# Side-chain replacements in an antibody against a bacterial DUF309 protein

The helical site on this bacterial DUF309 domain-containing protein mixes exposed aromatic rings with acidic and basic side chains. A binder has to cover the greasy surfaces while finding partners for the charges it takes out of water. The structures and outcomes below are all computed, and no experiment supports them.

Target sequence: MHKHIQKFTKCLNEERFYDAHEALEEAWFPRRFEDDKEVKLLKGFINASVSFELLKRGREQQSKKVWANYLKYRPYIFEIDSAYQNSYYQLSRLIEQRRFSIFLSFTAIKSKNAPNAIRLDVKNKYFG

Starting antibody Fv: VH: QVQLVQSGAEVKKPGSSVKVSCKASGGTFGSYTISWVRQAPGQGLEYLGYILPNSGHTNYNEKFKGRVTITADKSTSTAYMELSSLRSEDTAVYYCARSTIYLILVDNDDYVWGQGTMVTVSS VL: DVVMTQSPLSLPVTLGQPASISCRSSQSLLENDGLTYLNWFQQRPGQSPRRLIYKVSNRDSGVPDRFSGSGSGTDFTLKISRVEAEDVGVYYCMQESHSPWTFGQGTKLEIK

Structure prediction before any mutation:
Amino acid sequence: MHKHIQKFTKCLNEERFYDAHEALEEAWFPRRFEDDKEVKLLKGFINASVSFELLKRGREQQSKKVWANYLKYRPYIFEIDSAYQNSYYQLSRLIEQRRFSIFLSFTAIKSKNAPNAIRLDVKNKYFG
Amino acid sequence: QVQLVQSGAEVKKPGSSVKVSCKASGGTFGSYTISWVRQAPGQGLEYLGYILPNSGHTNYNEKFKGRVTITADKSTSTAYMELSSLRSEDTAVYYCARSTIYLILVDNDDYVWGQGTMVTVSS
Amino acid sequence: DVVMTQSPLSLPVTLGQPASISCRSSQSLLENDGLTYLNWFQQRPGQSPRRLIYKVSNRDSGVPDRFSGSGSGTDFTLKISRVEAEDVGVYYCMQESHSPWTFGQGTKLEIK
């Protein structure tokens, strides 16, 4: 598990979102249908990386659907007893920082288009 | 385009073993499943098991547990299926197949099948 | 094991007419991720199988749009809007929602 998390983190930081999702899929796939909160949490992280790759490919609607699965399973970080619990928390911070950075880029573009005004124009269902 | 090329037809006696190979050509063995499926003459498709070639993780149909062994060699992009203690009812065409785990990300990823390997078990 | 039951098992069809194949599973194929892992395969005479449809309704690359899949839970349908001569073969539904992966018995499509 530790090697998969390290590779996911590296790929995510390098914006290699397809490679990132593969890093966790190998650990997740054998157990993918188990009724286990840690397994569902891994699916959540995979879906977060998939959502970023779909945005990169211009597939916004599919990206929204899989991001919702990340949000659904993220709370399991606090409901599992795992040797990797802190690592999962750090992954969630990295994922959400990436998501927020994308949102800030969109907000900054909209603010530049609003003449002579500085305003918070927050339109991000992932924060709301 | 990835192609899966399987080893040739085999004739075996009851009680013996057979090992069928499946080589990926024109692509990678990367993060995907290599699965094995058989088809007895005039019958439907039956799943045997899969391997994840990078980790070596396998999953077997319990019907064949103890008789089927699936392995992979990443250096040659080749998967193997070995079926032991052969019986006449094991006479079938054996297929390997490759699929990616997360199809939503790939526009042209096909569920790719090998050409099949006829295994005949007769006295 | 999840049992996949196809109907009909034999389907003679006149060229240019629609065809419909039913597949029923003994358990729901809806997974906890909100997805349903139901596939359709076509096997032409003397050939390896070919995937037509994945996740209920998604056509694979190069599959004509006359093929469509639908359904949910335990009930699924493959439709061919206008049967062509090249459509002759055996059609299988297959589930990947539960271990072991299982196939339906097959539906043999023939031209009348």

H: and L: mark the antibody's heavy and light chains, and residues without a prefix belong to the target. Numbering runs sequentially along each chain.

Step 1. Replacing H:Ile104 with Phe in CDR-H3 gives a predicted loss against the starting design. The isoleucine contacts the target through a backbone hydrogen bond to Arg59, which phenylalanine could also make, so this contact does not explain the result. The variant has no reliable docked structure, and isoleucine stays.

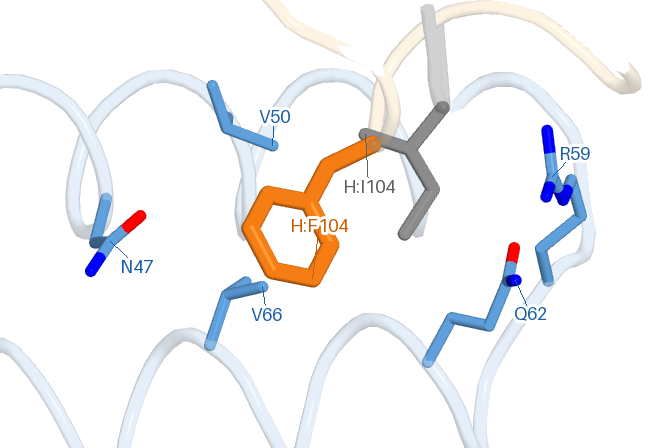
H:Ile104 to Phe, with the old side chain in gray, the new one in orange, and target residues including Val50, Arg59 and Gln62 in blue. The close-ups each come from a single predicted structure, whose polar contacts are dashed; the description keeps to bonds found in a majority of the models.

Step 2. L:Glu31 to Trp, in CDR-L1, scores below the starting design. The glutamate rests against Phe33. An indole might seem a natural partner for that ring, but it may be too bulky here. Its placement is too uncertain to tell, and the replacement is dropped.

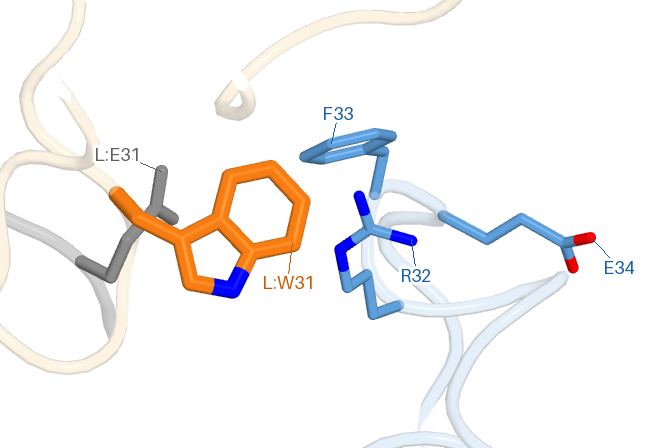
L:Glu31 to Trp beside Arg32, Phe33 and Glu34.

Step 3. H:Tyr50 to Leu, H:Tyr102 to Leu and L:Asn32 to Phe are made together, and computed binding goes down. H:Tyr50, in CDR-H2, lies against Phe29. H:Tyr102, in CDR-H3, touches His21, Glu25, Ile46 and Val50 and hydrogen-bonds to Asn47. L:Asn32, in CDR-L1, meets Lys40 and Tyr73. Each replacement removes a polar group, but the variant cannot be docked with confidence and the loss cannot be assigned to any one. None is kept.

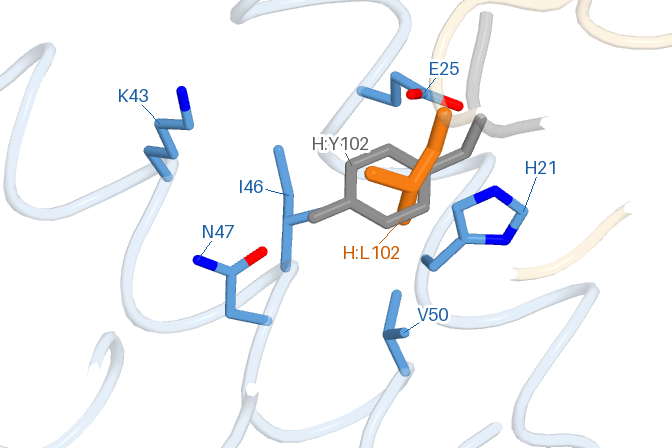
H:Tyr102 to Leu among His21, Glu25, Ile46, Asn47 and Val50.

Step 4. L:Asn32 to Leu, on its own, is expected to reduce affinity. The asparagine leans on Lys40 and makes a backbone hydrogen bond to Tyr73. Leucine is similar in size but nonpolar, which probably suits the neighborhood of Lys40 and Lys43 poorly, although no dependable model shows its contacts. Asparagine is retained.

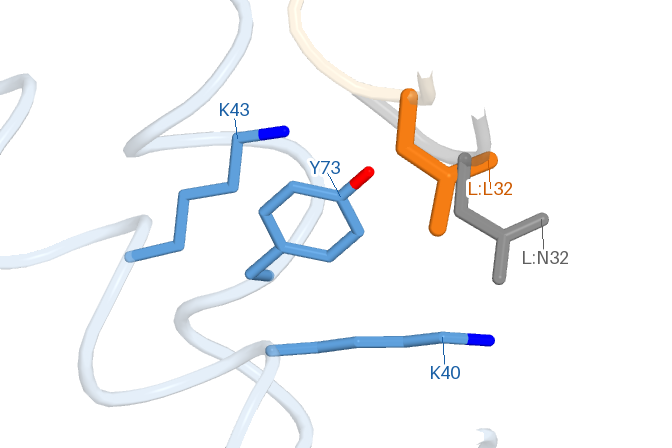
L:Asn32 to Leu near Lys40, Lys43 and Tyr73.

Step 5. Combining H:Ser31 to Ala with H:Asp107 to Asn is predicted to destabilize the complex. The serine, in CDR-H1, touches Glu22, while the aspartate, in CDR-H3, forms a salt bridge with Arg59. Losing either the hydroxyl or the negative charge could be responsible. The new contacts are unresolved, and the pair is set aside.

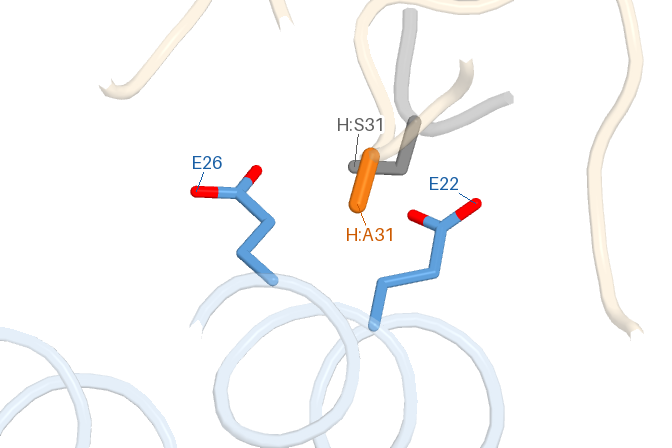
H:Ser31 to Ala next to Glu22 and Glu26.

Step 6. H:Thr33 to Phe, in CDR-H1, brings a predicted loss. The threonine is one of several antibody residues gathered around Phe29, so a much larger side chain may crowd the group. The model leaves the ring's position unsettled, and threonine stays.

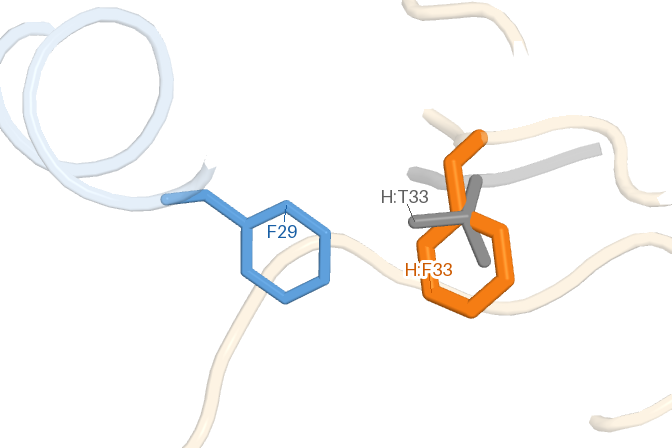
H:Thr33 to Phe with the target's Phe29.

Step 7. With H:Tyr50 to Gly, computed binding goes down. Glycine removes the ring that lies against Phe29 and makes the backbone more flexible, either of which could hurt. No trustworthy bound structure emerges, and the starting design remains the best design so far.

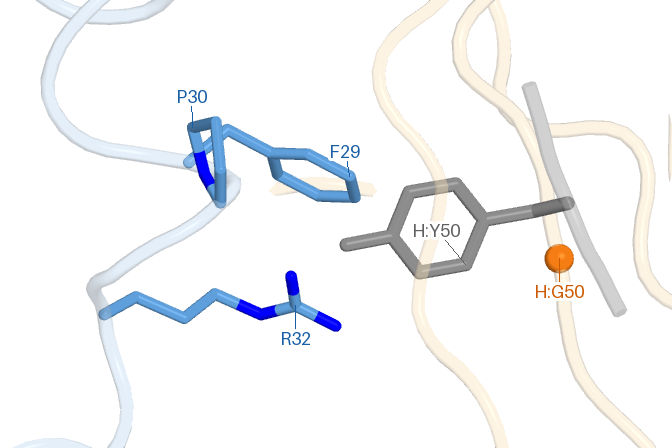
H:Tyr50 to Gly near Phe29, Pro30 and Arg32.

Step 8. H:Leu52 to Ile, H:Leu103 to Arg and L:Asn32 to Asp together give a large predicted gain. H:Ile52, in CDR-H2, keeps the leucine's contacts with Phe29 and Pro30. In CDR-H3, where H:Leu103 has no steady partner, H:Arg103 lies against Phe29 and makes a backbone hydrogen bond to Glu25, despite the nearby like charge of Arg32. L:Asp32 forms a salt bridge with Lys43 and both touches and hydrogen-bonds to Tyr73, chemistry that suits this basic patch.

The antibody also shifts on the target. H:Ile101 moves from Glu25 to Glu26, H:Asn54 lets go of Glu26, and H:Tyr102 gains a hydrogen bond to Glu26 and a contact with Glu22. No single replacement can take the credit, and all three are carried forward.

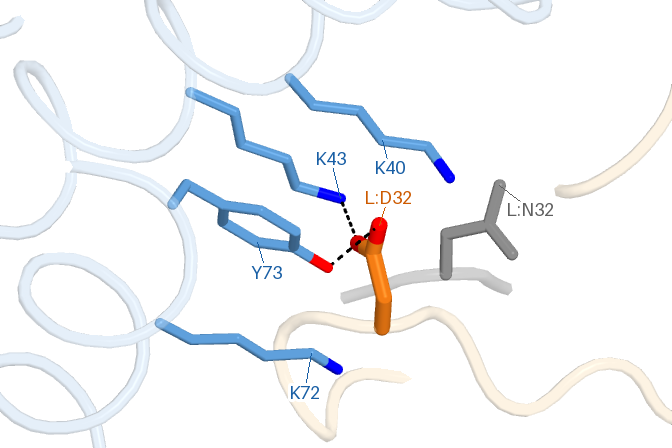
L:Asn32 to Asp among Lys40, Lys43, Lys72 and Tyr73.

Step 9. H:His57 to Leu with H:Leu105 to Pro scores far below the best design so far. The histidine, in CDR-H2, rests on Pro30 and hydrogen-bonds to its backbone, a bond that a leucine side chain cannot make. H:Leu105, in CDR-H3, nestles among Tyr18, His21, Val50 and Glu53, with a backbone hydrogen bond to His21. Proline has less reach, lacks an amide hydrogen and may bend the loop. These explanations are inferences, since the variant has no reliable fit to the target. Both replacements are dropped.

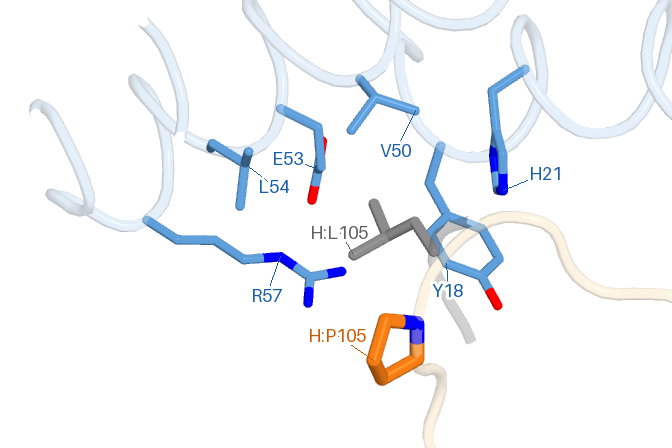
H:Leu105 to Pro, laid onto the earlier design's pose, with Tyr18, His21, Val50 and Glu53.

Step 10. H:Ile101 to Trp, L:Asp32 to Met and L:Ser97 to Phe are expected to reduce affinity sharply. Methionine gives up the charge that pairs with Lys43. The other two add large rings where space may be short: H:Ile101 already fits against Glu26 and Phe29, and L:Ser97, in CDR-L3, grazes Phe33. The resulting arrangement is uncertain and the three effects cannot be separated. The design from step 8 stands.

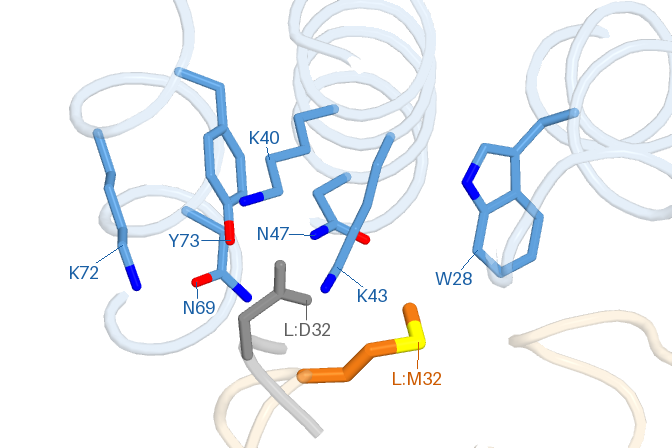
L:Asp32 to Met near Lys40, Lys43, Asn69, Lys72 and Tyr73.

Step 11. H:Ser31 to Arg with H:Asn59 to Phe is a predicted loss. The arginine trades the serine's current hydrogen bond to Glu26 for a salt bridge with Glu22. In CDR-H2, H:Asn59 only brushes Phe33, and the phenylalanine finds no lasting contact. Elsewhere, L:Trp101 gains contact with Phe29, but H:Thr33 loses it, and H:Tyr102 loses its hydrogen bond and packing with Glu26. The new salt bridge apparently does not repay these disturbances, and neither replacement is kept.

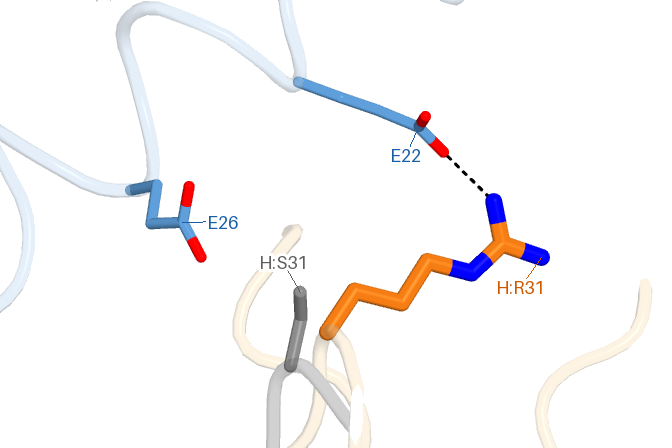
H:Ser31 to Arg beside Glu22 and Glu26.

Step 12. L:Ser99 to Asn and L:Trp101 to Tyr, both in CDR-L3, are predicted to stabilize the complex greatly. The asparagine touches Phe33 as the serine does. Whereas the tryptophan only skims Arg32 and Phe33, the tyrosine hydrogen-bonds to Arg32 and settles against Phe33. A smaller ring tipped with a hydroxyl seems to serve both neighbors. Although H:Ile104 loses a contact with Lys43, both replacements are carried forward.

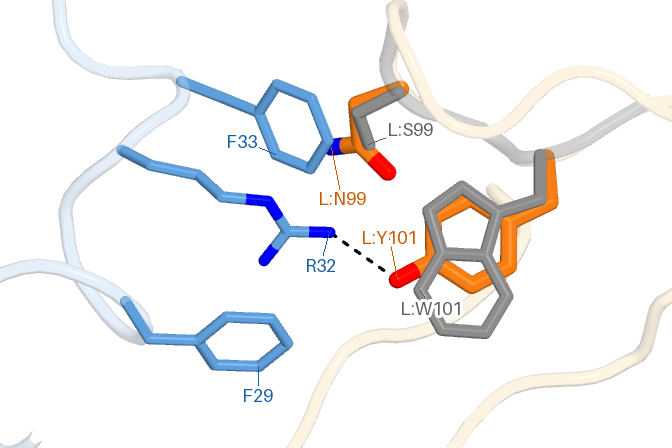
L:Trp101 to Tyr and L:Ser99 to Asn with Phe29, Arg32 and Phe33.

Step 13. Returning L:Asn99 to Ser leaves computed binding about the same. Either residue touches Phe33, and an added contact between L:Asp33 and Asn69 makes no clear difference. This reversal points to L:Tyr101 as the source of the predicted gain in step 12. The best design so far keeps L:Asn99.

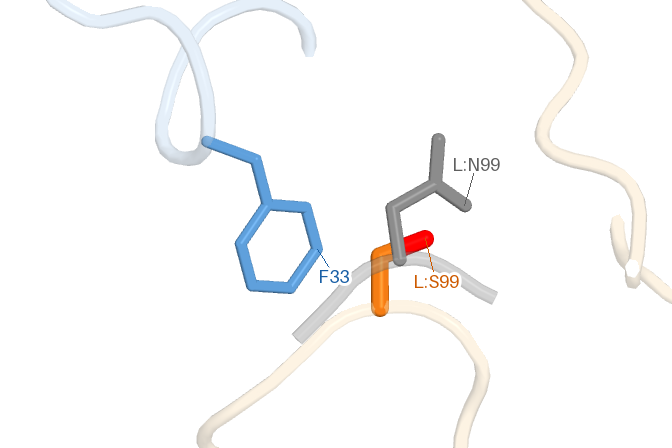
L:Asn99 to Ser beside Phe33.

Step 14. H:Ile104 to Phe with H:Asp107 to Arg scores about level with the best design so far. H:Ile104 now sits against Glu25, Trp28 and Ile46, with a backbone hydrogen bond to Glu25. Phenylalanine keeps all of this and also reaches Lys43. The arginine exchanges the aspartate's salt bridge with Arg57 for one with Glu22, and it hydrogen-bonds to Tyr18 without the earlier packing. H:Leu105 also loses its backbone hydrogen bond to His21. Opposing effects may cancel, and the pair is not adopted.

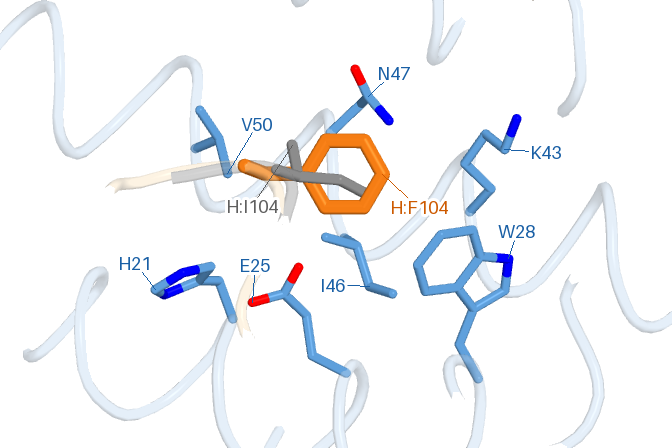
H:Ile104 to Phe among Glu25, Trp28, Lys43 and Ile46.

Step 15. With H:Ile104 to Phe alone, computed binding goes up. The ring again preserves the isoleucine's contacts and adds Lys43, plausibly filling the space beside Trp28 and Ile46 more completely, and it is kept. This suggests that H:Arg107 offsets the benefit in step 14. The same replacement is a predicted loss in step 1, where the position contacts Arg59, so its value appears to depend on the intervening replacements and the shifted pose.

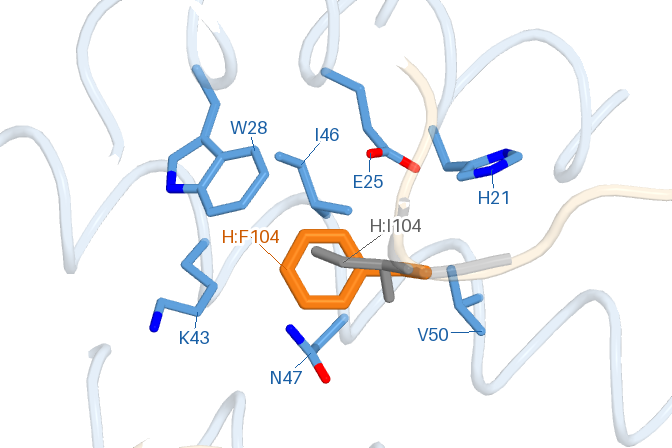
H:Ile104 to Phe with His21, Glu25, Trp28, Lys43 and Ile46.

The design from step 15 is the best overall. It scores far above the start and has a confidently predicted interface, carrying H:Ile52, H:Arg103, H:Phe104, L:Asp32, L:Asn99 and L:Tyr101.

Final sequence: VH: QVQLVQSGAEVKKPGSSVKVSCKASGGTFGSYTISWVRQAPGQGLEYLGYIIPNSGHTNYNEKFKGRVTITADKSTSTAYMELSSLRSEDTAVYYCARSTIYRFLVDNDDYVWGQGTMVTVSS VL: DVVMTQSPLSLPVTLGQPASISCRSSQSLLEDDGLTYLNWFQQRPGQSPRRLIYKVSNRDSGVPDRFSGSGSGTDFTLKISRVEAEDVGVYYCMQESHNPYTFGQGTKLEIK

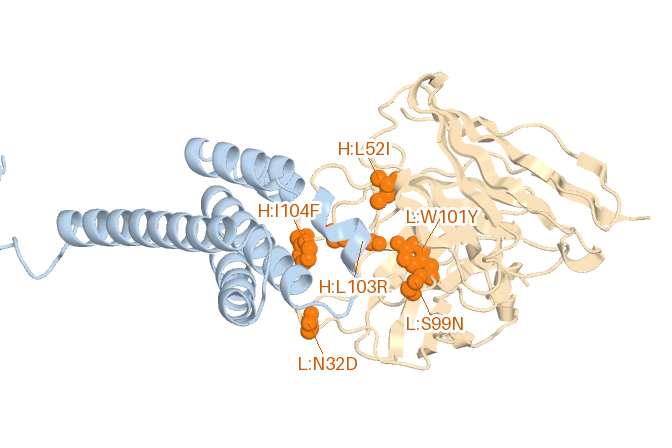
The whole final complex, with the target in pale blue, the antibody in pale orange and the side chains that differ from the start as orange spheres.

For this target, the predictions favor a CDR-H3 that lays large side chains along the helices: H:Tyr102 against Glu22, Glu25 and Glu26, H:Phe104 beside Trp28 and Ile46, and H:Leu105 by Tyr18 and Val50. Around Phe29, they favor the cluster of H:Thr33, H:Tyr50, H:Ile52, H:Ile101 and H:Arg103, with a tyrosine at L:101 engaging both Arg32 and Phe33. Acidic side chains suit the basic patches, with L:Asp32 facing Lys40 and Lys43, L:Asp33 facing Lys43, and H:Asp107 facing Arg57.

The predictions disfavor nonpolar residues at L:32, large rings at H:33 or L:31, and removal of the H:Tyr50 ring. Proline at H:105 and loss of the acid at H:107 also look unfavorable, though both are tested only alongside other replacements. Added bulk or a new salt bridge is expected to help only where the current pose can accommodate it without giving up neighboring contacts.